Sequence changes in an antibody Fv against a DUF3253 protein

An arginine near the target's amino terminus, ringed by acidic and aromatic antibody side chains, is the most distinctive residue of this largely helical site. The target is a DUF3253 domain-containing protein from Alphaproteobacteria. None of these binders was made or tested, and all structures and binding outcomes are computed.

Target sequence: MNVRRVILDLLARRPAGGTLCPSEVARVLADQSGAPSEWRAQMTPVHQAIDQMAADGEVGLSWKGRDLAVRSGPYRIRSPR

Starting antibody: VH: EVQLVESGGGLVQPGRSLRLSCTASGFTFSSHFMSWVRQAPGKGLEWVAEILQVKKTPHTEYAESVKGRFTISRDDSKSIVYLQMNSLRTEDTALYYCTRESPLYRAGRTLFYFGMDVWGKGTTVTVSS VL: DIQMTQSPSSVSASVGDRVTITCRASQSIYKNLNWYQQKPGKAPKLLIYAASSLHSGVPSRFSGSGSGTDFTLTISSLQPEDFASYFCQQLYSDPPTFGGGTKVEME

Predicted starting complex, target first:
Amino acid sequence: MNVRRVILDLLARRPAGGTLCPSEVARVLADQSGAPSEWRAQMTPVHQAIDQMAADGEVGLSWKGRDLAVRSGPYRIRSPR
Amino acid sequence: EVQLVESGGGLVQPGRSLRLSCTASGFTFSSHFMSWVRQAPGKGLEWVAEILQVKKTPHTEYAESVKGRFTISRDDSKSIVYLQMNSLRTEDTALYYCTRESPLYRAGRTLFYFGMDVWGKGTTVTVSS
Amino acid sequence: DIQMTQSPSSVSASVGDRVTITCRASQSIYKNLNWYQQKPGKAPKLLIYAASSLHSGVPSRFSGSGSGTDFTLTISSLQPEDFASYFCQQLYSDPPTFGGGTKVEME
């Protein structure tokens, strides 16, 4: 599955300062896999991709308006700084 | 009238470099993945590279056959995507197409699939000694 | 990488014939399969996305079916402008990959 491509496309279409919920990504992936009701199964792949992309500087993480250095709880996905 | 126009192809010797350009018009350039796809004479289609720019951060991917030799870049202010091709080999001989990749929605749905929905006419690169 | 195997590599057909082209993915791509038409000397043109959805302006004689690993493009009644090469493409997993193509030629 092309998790990275979906994350980047959704971010590119957001207004300046916009963020994504990781469940939005999971739902797109579930539909592309033909199992839209099973979107929760996509959450682990999304978290794993986000961890790699954040380490590579491709995305940022935030929660309640504050930047996160690493994912360890709830988060939103944002454009890199 | 969405358009992509490639330029910069030519005849070069192995080991030399070329820079291809693709000028885009008629759509919001900054929100789309742009790709290069090549077609060797009498052969099929081979994806080469892609780029999306999120704010000022380029996100790039390359076919294994060109990694380390080719660099894709874009200038959103000019709506141009580039392909810098270094250390060219005879097997790089092809017609090079610029393509736009778009999210495509099925009727009555809010979720999308990806497709290369706009193609340029291509620019020819010939690598021979 | 996901390999796309397309068959046949060529087919000779007459105007009015039904033409069927198949594409097989080396692993499940669900419905993430596109079809492109390329006329001689021209750029490819998107025909079908999501295995079965017709792109804007594509005639209804074109149809696509399949999911998982096996996909089919059908031209129900071949027209003169349909003599061309056809390529399938998966855009499910990086790198994007194309099938080897099917050339539909006159007789």

Antibody residues are labelled heavy or light and numbered sequentially along each chain, not by an antibody scheme. Each mutant is compared with the parent sequence, meaning the best design up to that point.

Mutant 1. What is the expected binding outcome of heavy L52A relative to the parent sequence? Prediction: Likely impaired. In CDR-H2, the leucine rests against target L8 and A12. The alanine mutant yields no reliable pose, so the explanation is an inference: a methyl group is probably too short to cover this hydrophobic patch. Leucine stays.

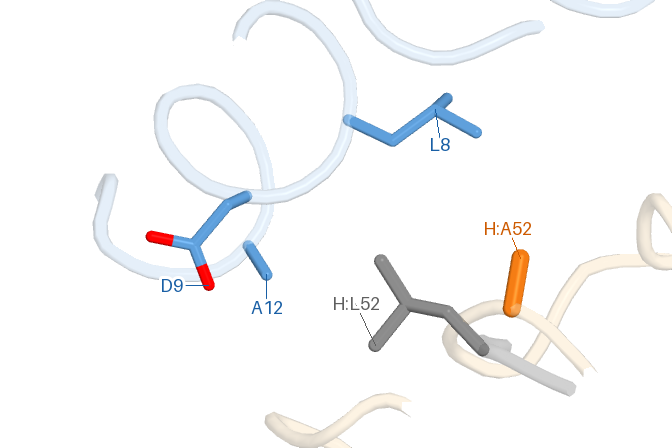
Heavy L52A beside target L8, D9 and A12, with the old side chain gray, the new one orange and target residues blue. In every panel, a dashed line is a polar contact in that particular model; only those that persist from model to model count as bonds in the text.

Mutant 2. Would heavy P103D be considered an affinity-maturing change? Prediction: No, computed affinity stays flat. The CDR-H3 proline lies against target R13. Aspartate forms a salt bridge with that arginine but also sits near the negative charge of target D9. Attraction and repulsion plausibly cancel, and the change is not kept.

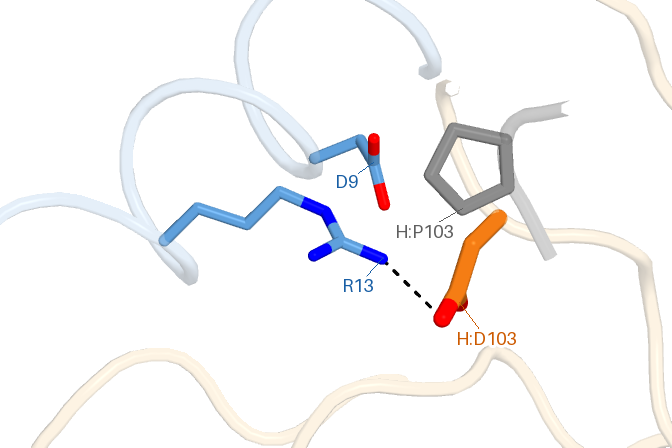
Heavy P103D with target D9 and R13.

Mutant 3. If the binder carried heavy H59K, would its binding get stronger? Prediction: No, it is expected to weaken instead. The CDR-H2 histidine contacts target L8 and E58. Lysine might seem a natural partner for the glutamate, but the mutant cannot be placed with confidence. The ring's shape may matter more than a positive charge, and histidine stays.

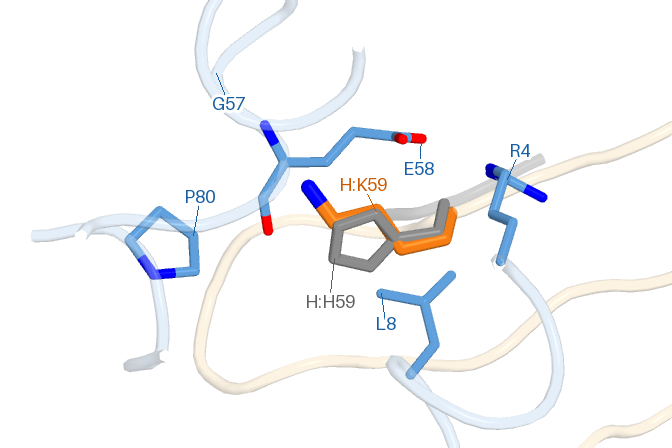
Heavy H59K with target R4, L8, G57, E58 and P80.

Mutant 4. Does heavy P103R weaken the interaction with the target? Prediction: No, the modelled interaction tightens. Arginine keeps the proline's contact with target R13 and adds a salt bridge to target D9, which apparently outweighs having two positive charges close together. Heavy V54 also gains contact with target L11 and A12, though it does so in mutant 2 without net benefit. Heavy P103R enters the parent sequence.

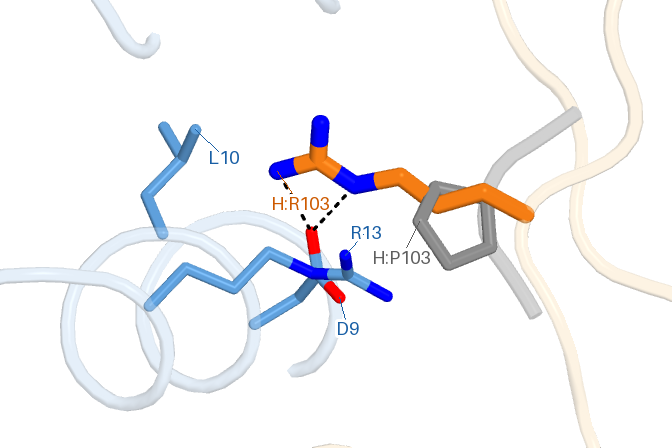
Heavy P103R with target D9, L10 and R13.

Mutant 5. Does the heavy H59A mutant bind less or more avidly than the parent sequence? Prediction: Far less avidly, as modelled. In the current parent, the histidine touches target L8 and E58 and hydrogen-bonds to the latter. No dependable pose emerges with alanine, which presumably gives up both the packing and the polar bond. The change is dropped.

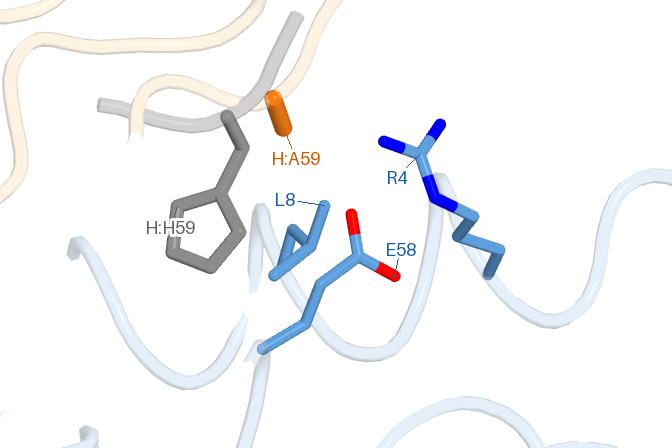
Heavy H59A with target R4, L8 and E58.

Mutant 6. How is heavy F114W expected to bind relative to the parent sequence? Prediction: Binding is likely improved. The CDR-H3 phenylalanine lies over target R5 and D9. Tryptophan keeps both contacts and reaches target V6, while light N32 regains a hydrogen bond to the backbone of target Q32. The larger ring may cover this face of the helix more fully. Heavy F114W is carried forward.

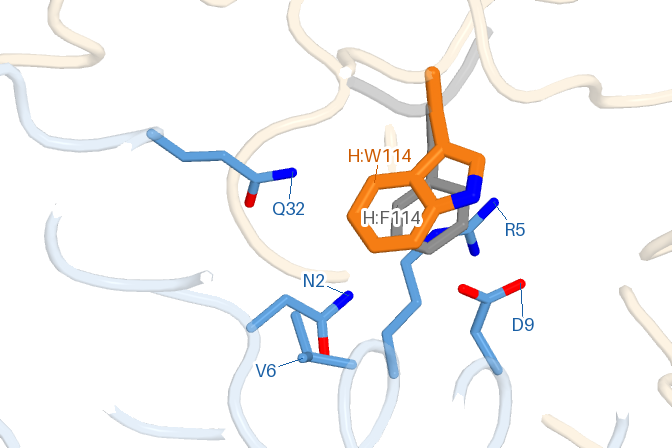
Heavy F114W with target N2, R5, V6, D9 and Q32.

Mutant 7. Would light D94N count as an affinity-maturing change? Prediction: No, predicted affinity is about level. In this parent, the CDR-L3 aspartate only grazes target N2 and R5, although it bonds to both in the starting model. Asparagine just brushes target R5. The charge seems to contribute little in this setting, and the parent sequence is unchanged.

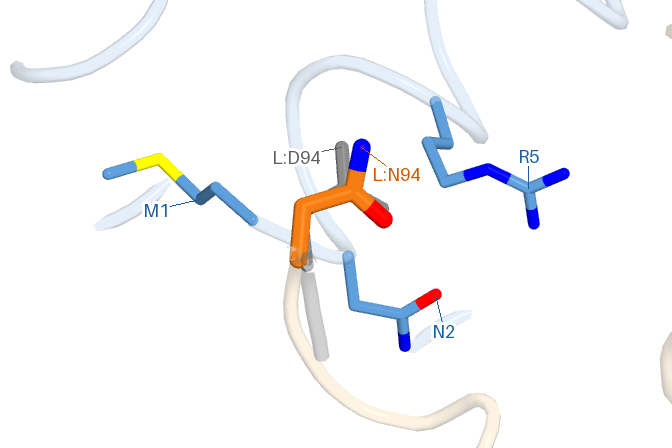
Light D94N with target M1, N2 and R5.

Mutant 8. With heavy F33D, would binding get stronger? Prediction: No, it is expected to weaken sharply. The CDR-H1 phenylalanine leans on target R5, and the mutant has no trustworthy pose. Aspartate could in principle pair with that arginine, but heavy E50 and E101 already do, and target D9 is nearby. Another negative charge may overcrowd the area. Phenylalanine stays.

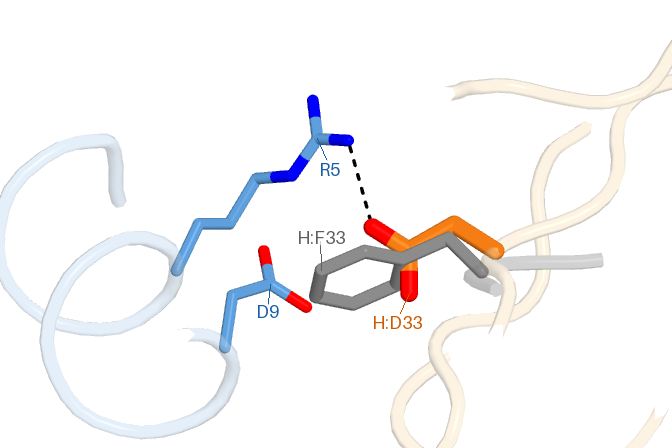
Heavy F33D with target R5 and D9.

Mutant 9. Does heavy L111G weaken the interaction? Prediction: No, the computed interaction tightens. The CDR-H3 leucine presses against target D31, a poor partner for a hydrophobic group, whereas glycine hardly reaches it. Heavy R106 now forms a salt bridge with target D31, and heavy W114 hydrogen-bonds to target D9. Removing the side chain may let the loop settle into these polar contacts. Heavy L111G joins the parent sequence.

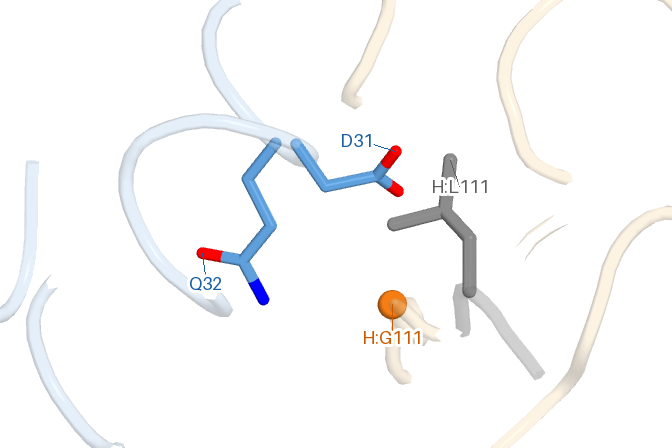
Heavy L111G with target D31 and Q32.

Mutant 10. Does a mutant with heavy H59D and heavy R103W bind less or more avidly than the parent sequence? Prediction: It is expected to bind far less avidly. No reliable pose is available. Aspartate would replace the histidine's hydrogen bond to target E58 with a like charge, and tryptophan cannot reproduce the arginine's salt bridge to target D9. Either or both could be responsible, and neither is kept.

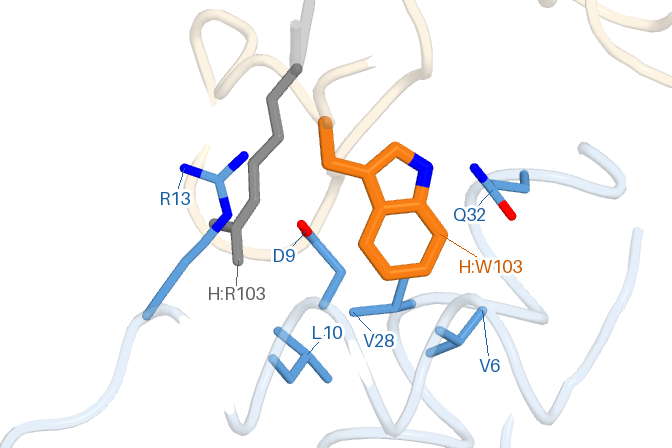
Heavy R103W with target V6, D9, L10, R13, V28 and Q32.

Mutant 11. What is the expected outcome of heavy E101L together with heavy W114Y? Prediction: Binding is likely improved over the parent sequence. In CDR-H3, leucine trades the glutamate's salt bridge with target R5 for packing against it, while light D94 regains its own bridge to that arginine. Tyrosine loses the tryptophan's contact with target V6 but still covers target R5 and D9 and hydrogen-bonds to the latter. The arginine may have enough acidic partners already, but the two changes cannot be credited separately. Both are carried forward.

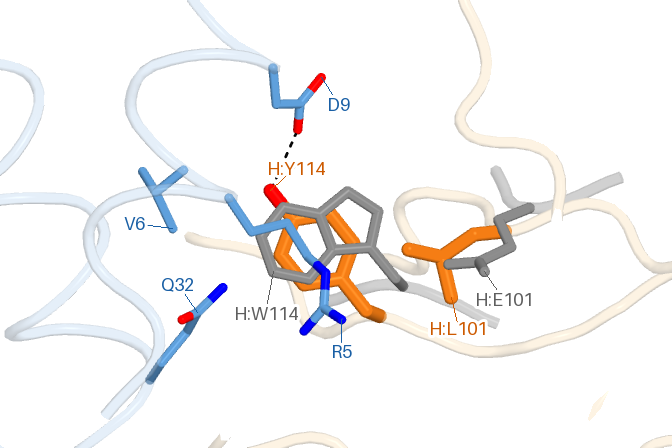
Heavy E101L and W114Y with target R5, V6, D9 and Q32.

Mutant 12. Would heavy L52Q be considered affinity-maturing? Prediction: No, it erodes predicted affinity. Leucine sits against target L8 and A12, which glutamine only skims. Heavy V54 also loses target L11 and A12, and new contacts from heavy Q53 and F33 apparently do not compensate. Together with the alanine result, this suggests a need for both bulk and nonpolar character. Leucine stays.

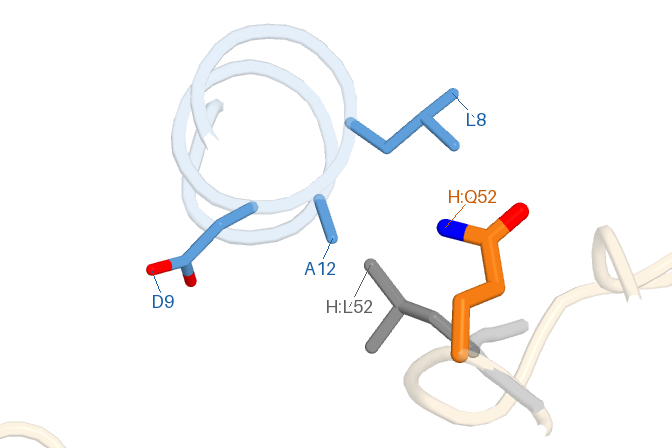
Heavy L52Q with target L8, D9 and A12.

Mutant 13. If the binder carried heavy Y113L and light N32S, would binding get stronger? Prediction: No, modelled binding weakens. Both original residues engage target Q32, the CDR-H3 tyrosine by packing and the CDR-L1 asparagine by a hydrogen bond to its backbone. Leucine makes only glancing contact, and serine makes none consistently. The smaller side chains probably fall short, though their shares of the loss are unknown. Neither is kept.

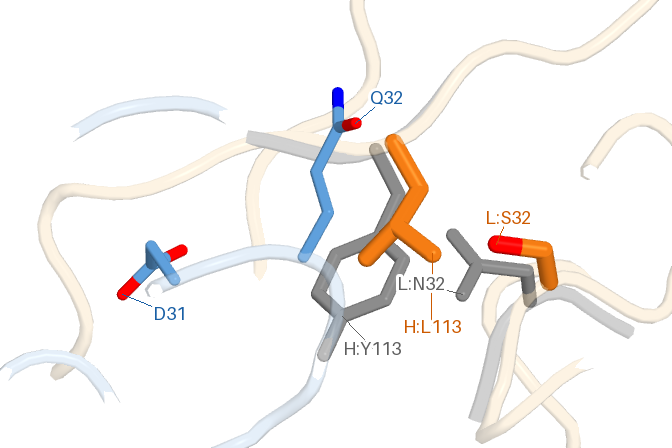
Heavy Y113L and light N32S with target D31 and Q32.

Mutant 14. Does heavy R103D weaken the interaction? Prediction: Yes, it greatly weakens the predicted interaction. Arginine bridges to target D9 while tolerating target R13, and aspartate reverses that arrangement. Light D94 also loses its hydrogen bond to target N2. Aspartate merely matches proline in mutant 2, so the cost here probably reflects giving up arginine's reach and pairing. Arginine stays.

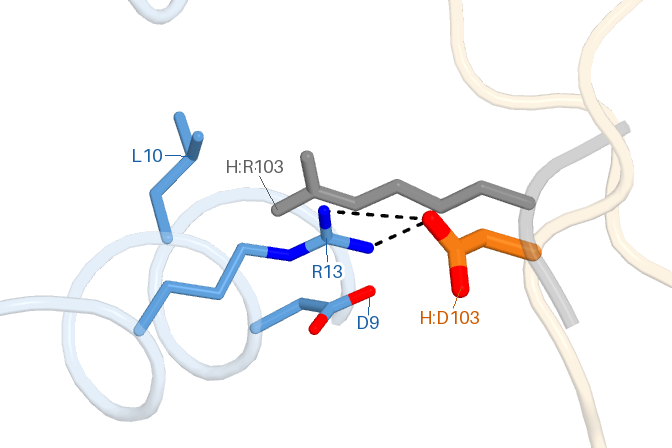
Heavy R103D with target D9, L10 and R13.

Mutant 15. Does the heavy K55N mutant bind less or more avidly than the parent sequence? Prediction: About equally avidly, as computed. The CDR-H2 lysine touches target A16, while asparagine instead contacts and hydrogen-bonds to target S79. One peripheral loop contact seems to stand in for another, and the change is not adopted.

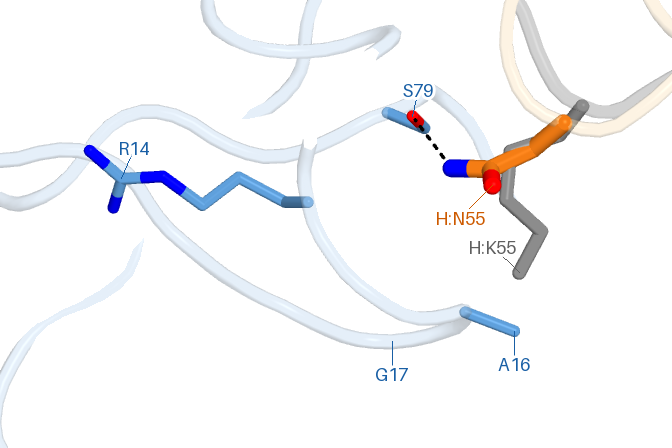
Heavy K55N with target R14, A16, G17 and S79.

Mutant 16. What binding outcome is expected for heavy F33T? Prediction: Likely comparable to the parent sequence. Phenylalanine lies against target R5 and D9, while threonine makes no lasting target contact. The contacts do not explain why this costs so little. The result does suggest that mutant 8 suffers more from added charge than from the missing ring, although the parents differ. Phenylalanine is retained.

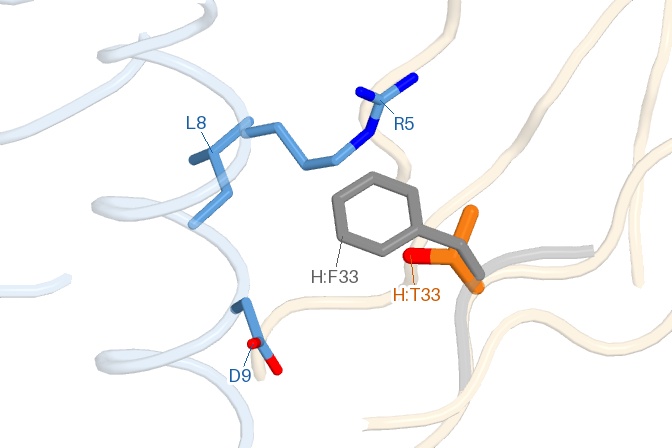
Heavy F33T with target R5, L8 and D9.

The best design overall is mutant 11, which differs from the start by heavy E101L, P103R, L111G and F114Y. It is predicted to bind far better than the starting antibody, and its interface is modelled with confidence.

Final antibody: VH: EVQLVESGGGLVQPGRSLRLSCTASGFTFSSHFMSWVRQAPGKGLEWVAEILQVKKTPHTEYAESVKGRFTISRDDSKSIVYLQMNSLRTEDTALYYCTRLSRLYRAGRTGFYYGMDVWGKGTTVTVSS VL: DIQMTQSPSSVSASVGDRVTITCRASQSIYKNLNWYQQKPGKAPKLLIYAASSLHSGVPSRFSGSGSGTDFTLTISSLQPEDFASYFCQQLYSDPPTFGGGTKVEME

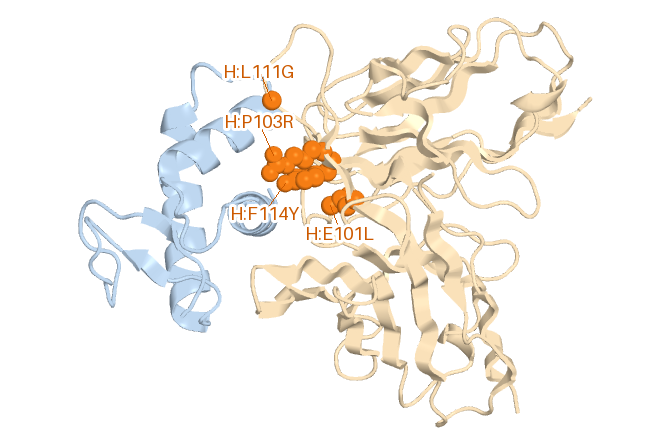
The final complex, with the target pale blue, the binder pale orange and side chains that differ from the start as orange spheres.

The predictions favor a binder that covers the target helix from R4 to R13. Heavy 103 does best as an arginine paired with target D9, and heavy 114 suits tryptophan or tyrosine, aromatics that can hydrogen-bond to the same residue. Target R5 takes salt bridges from heavy E50 and light D94, with packing from heavy L101, although that leucine and heavy Y114 are assessed only together. Around target L8, the models prefer a bulky hydrophobic residue at heavy 52 and a histidine at heavy 59 that also reaches target E58.

Near target D31 and Q32, they favor glycine at heavy 111 and keeping the pair of heavy Y113 and light N32. Heavy 55 and light 94 tolerate asparagine, and heavy 33 tolerates threonine. The predictions argue against aspartate at heavy 33 or 103, a small or polar residue at heavy 52, and replacing heavy H59.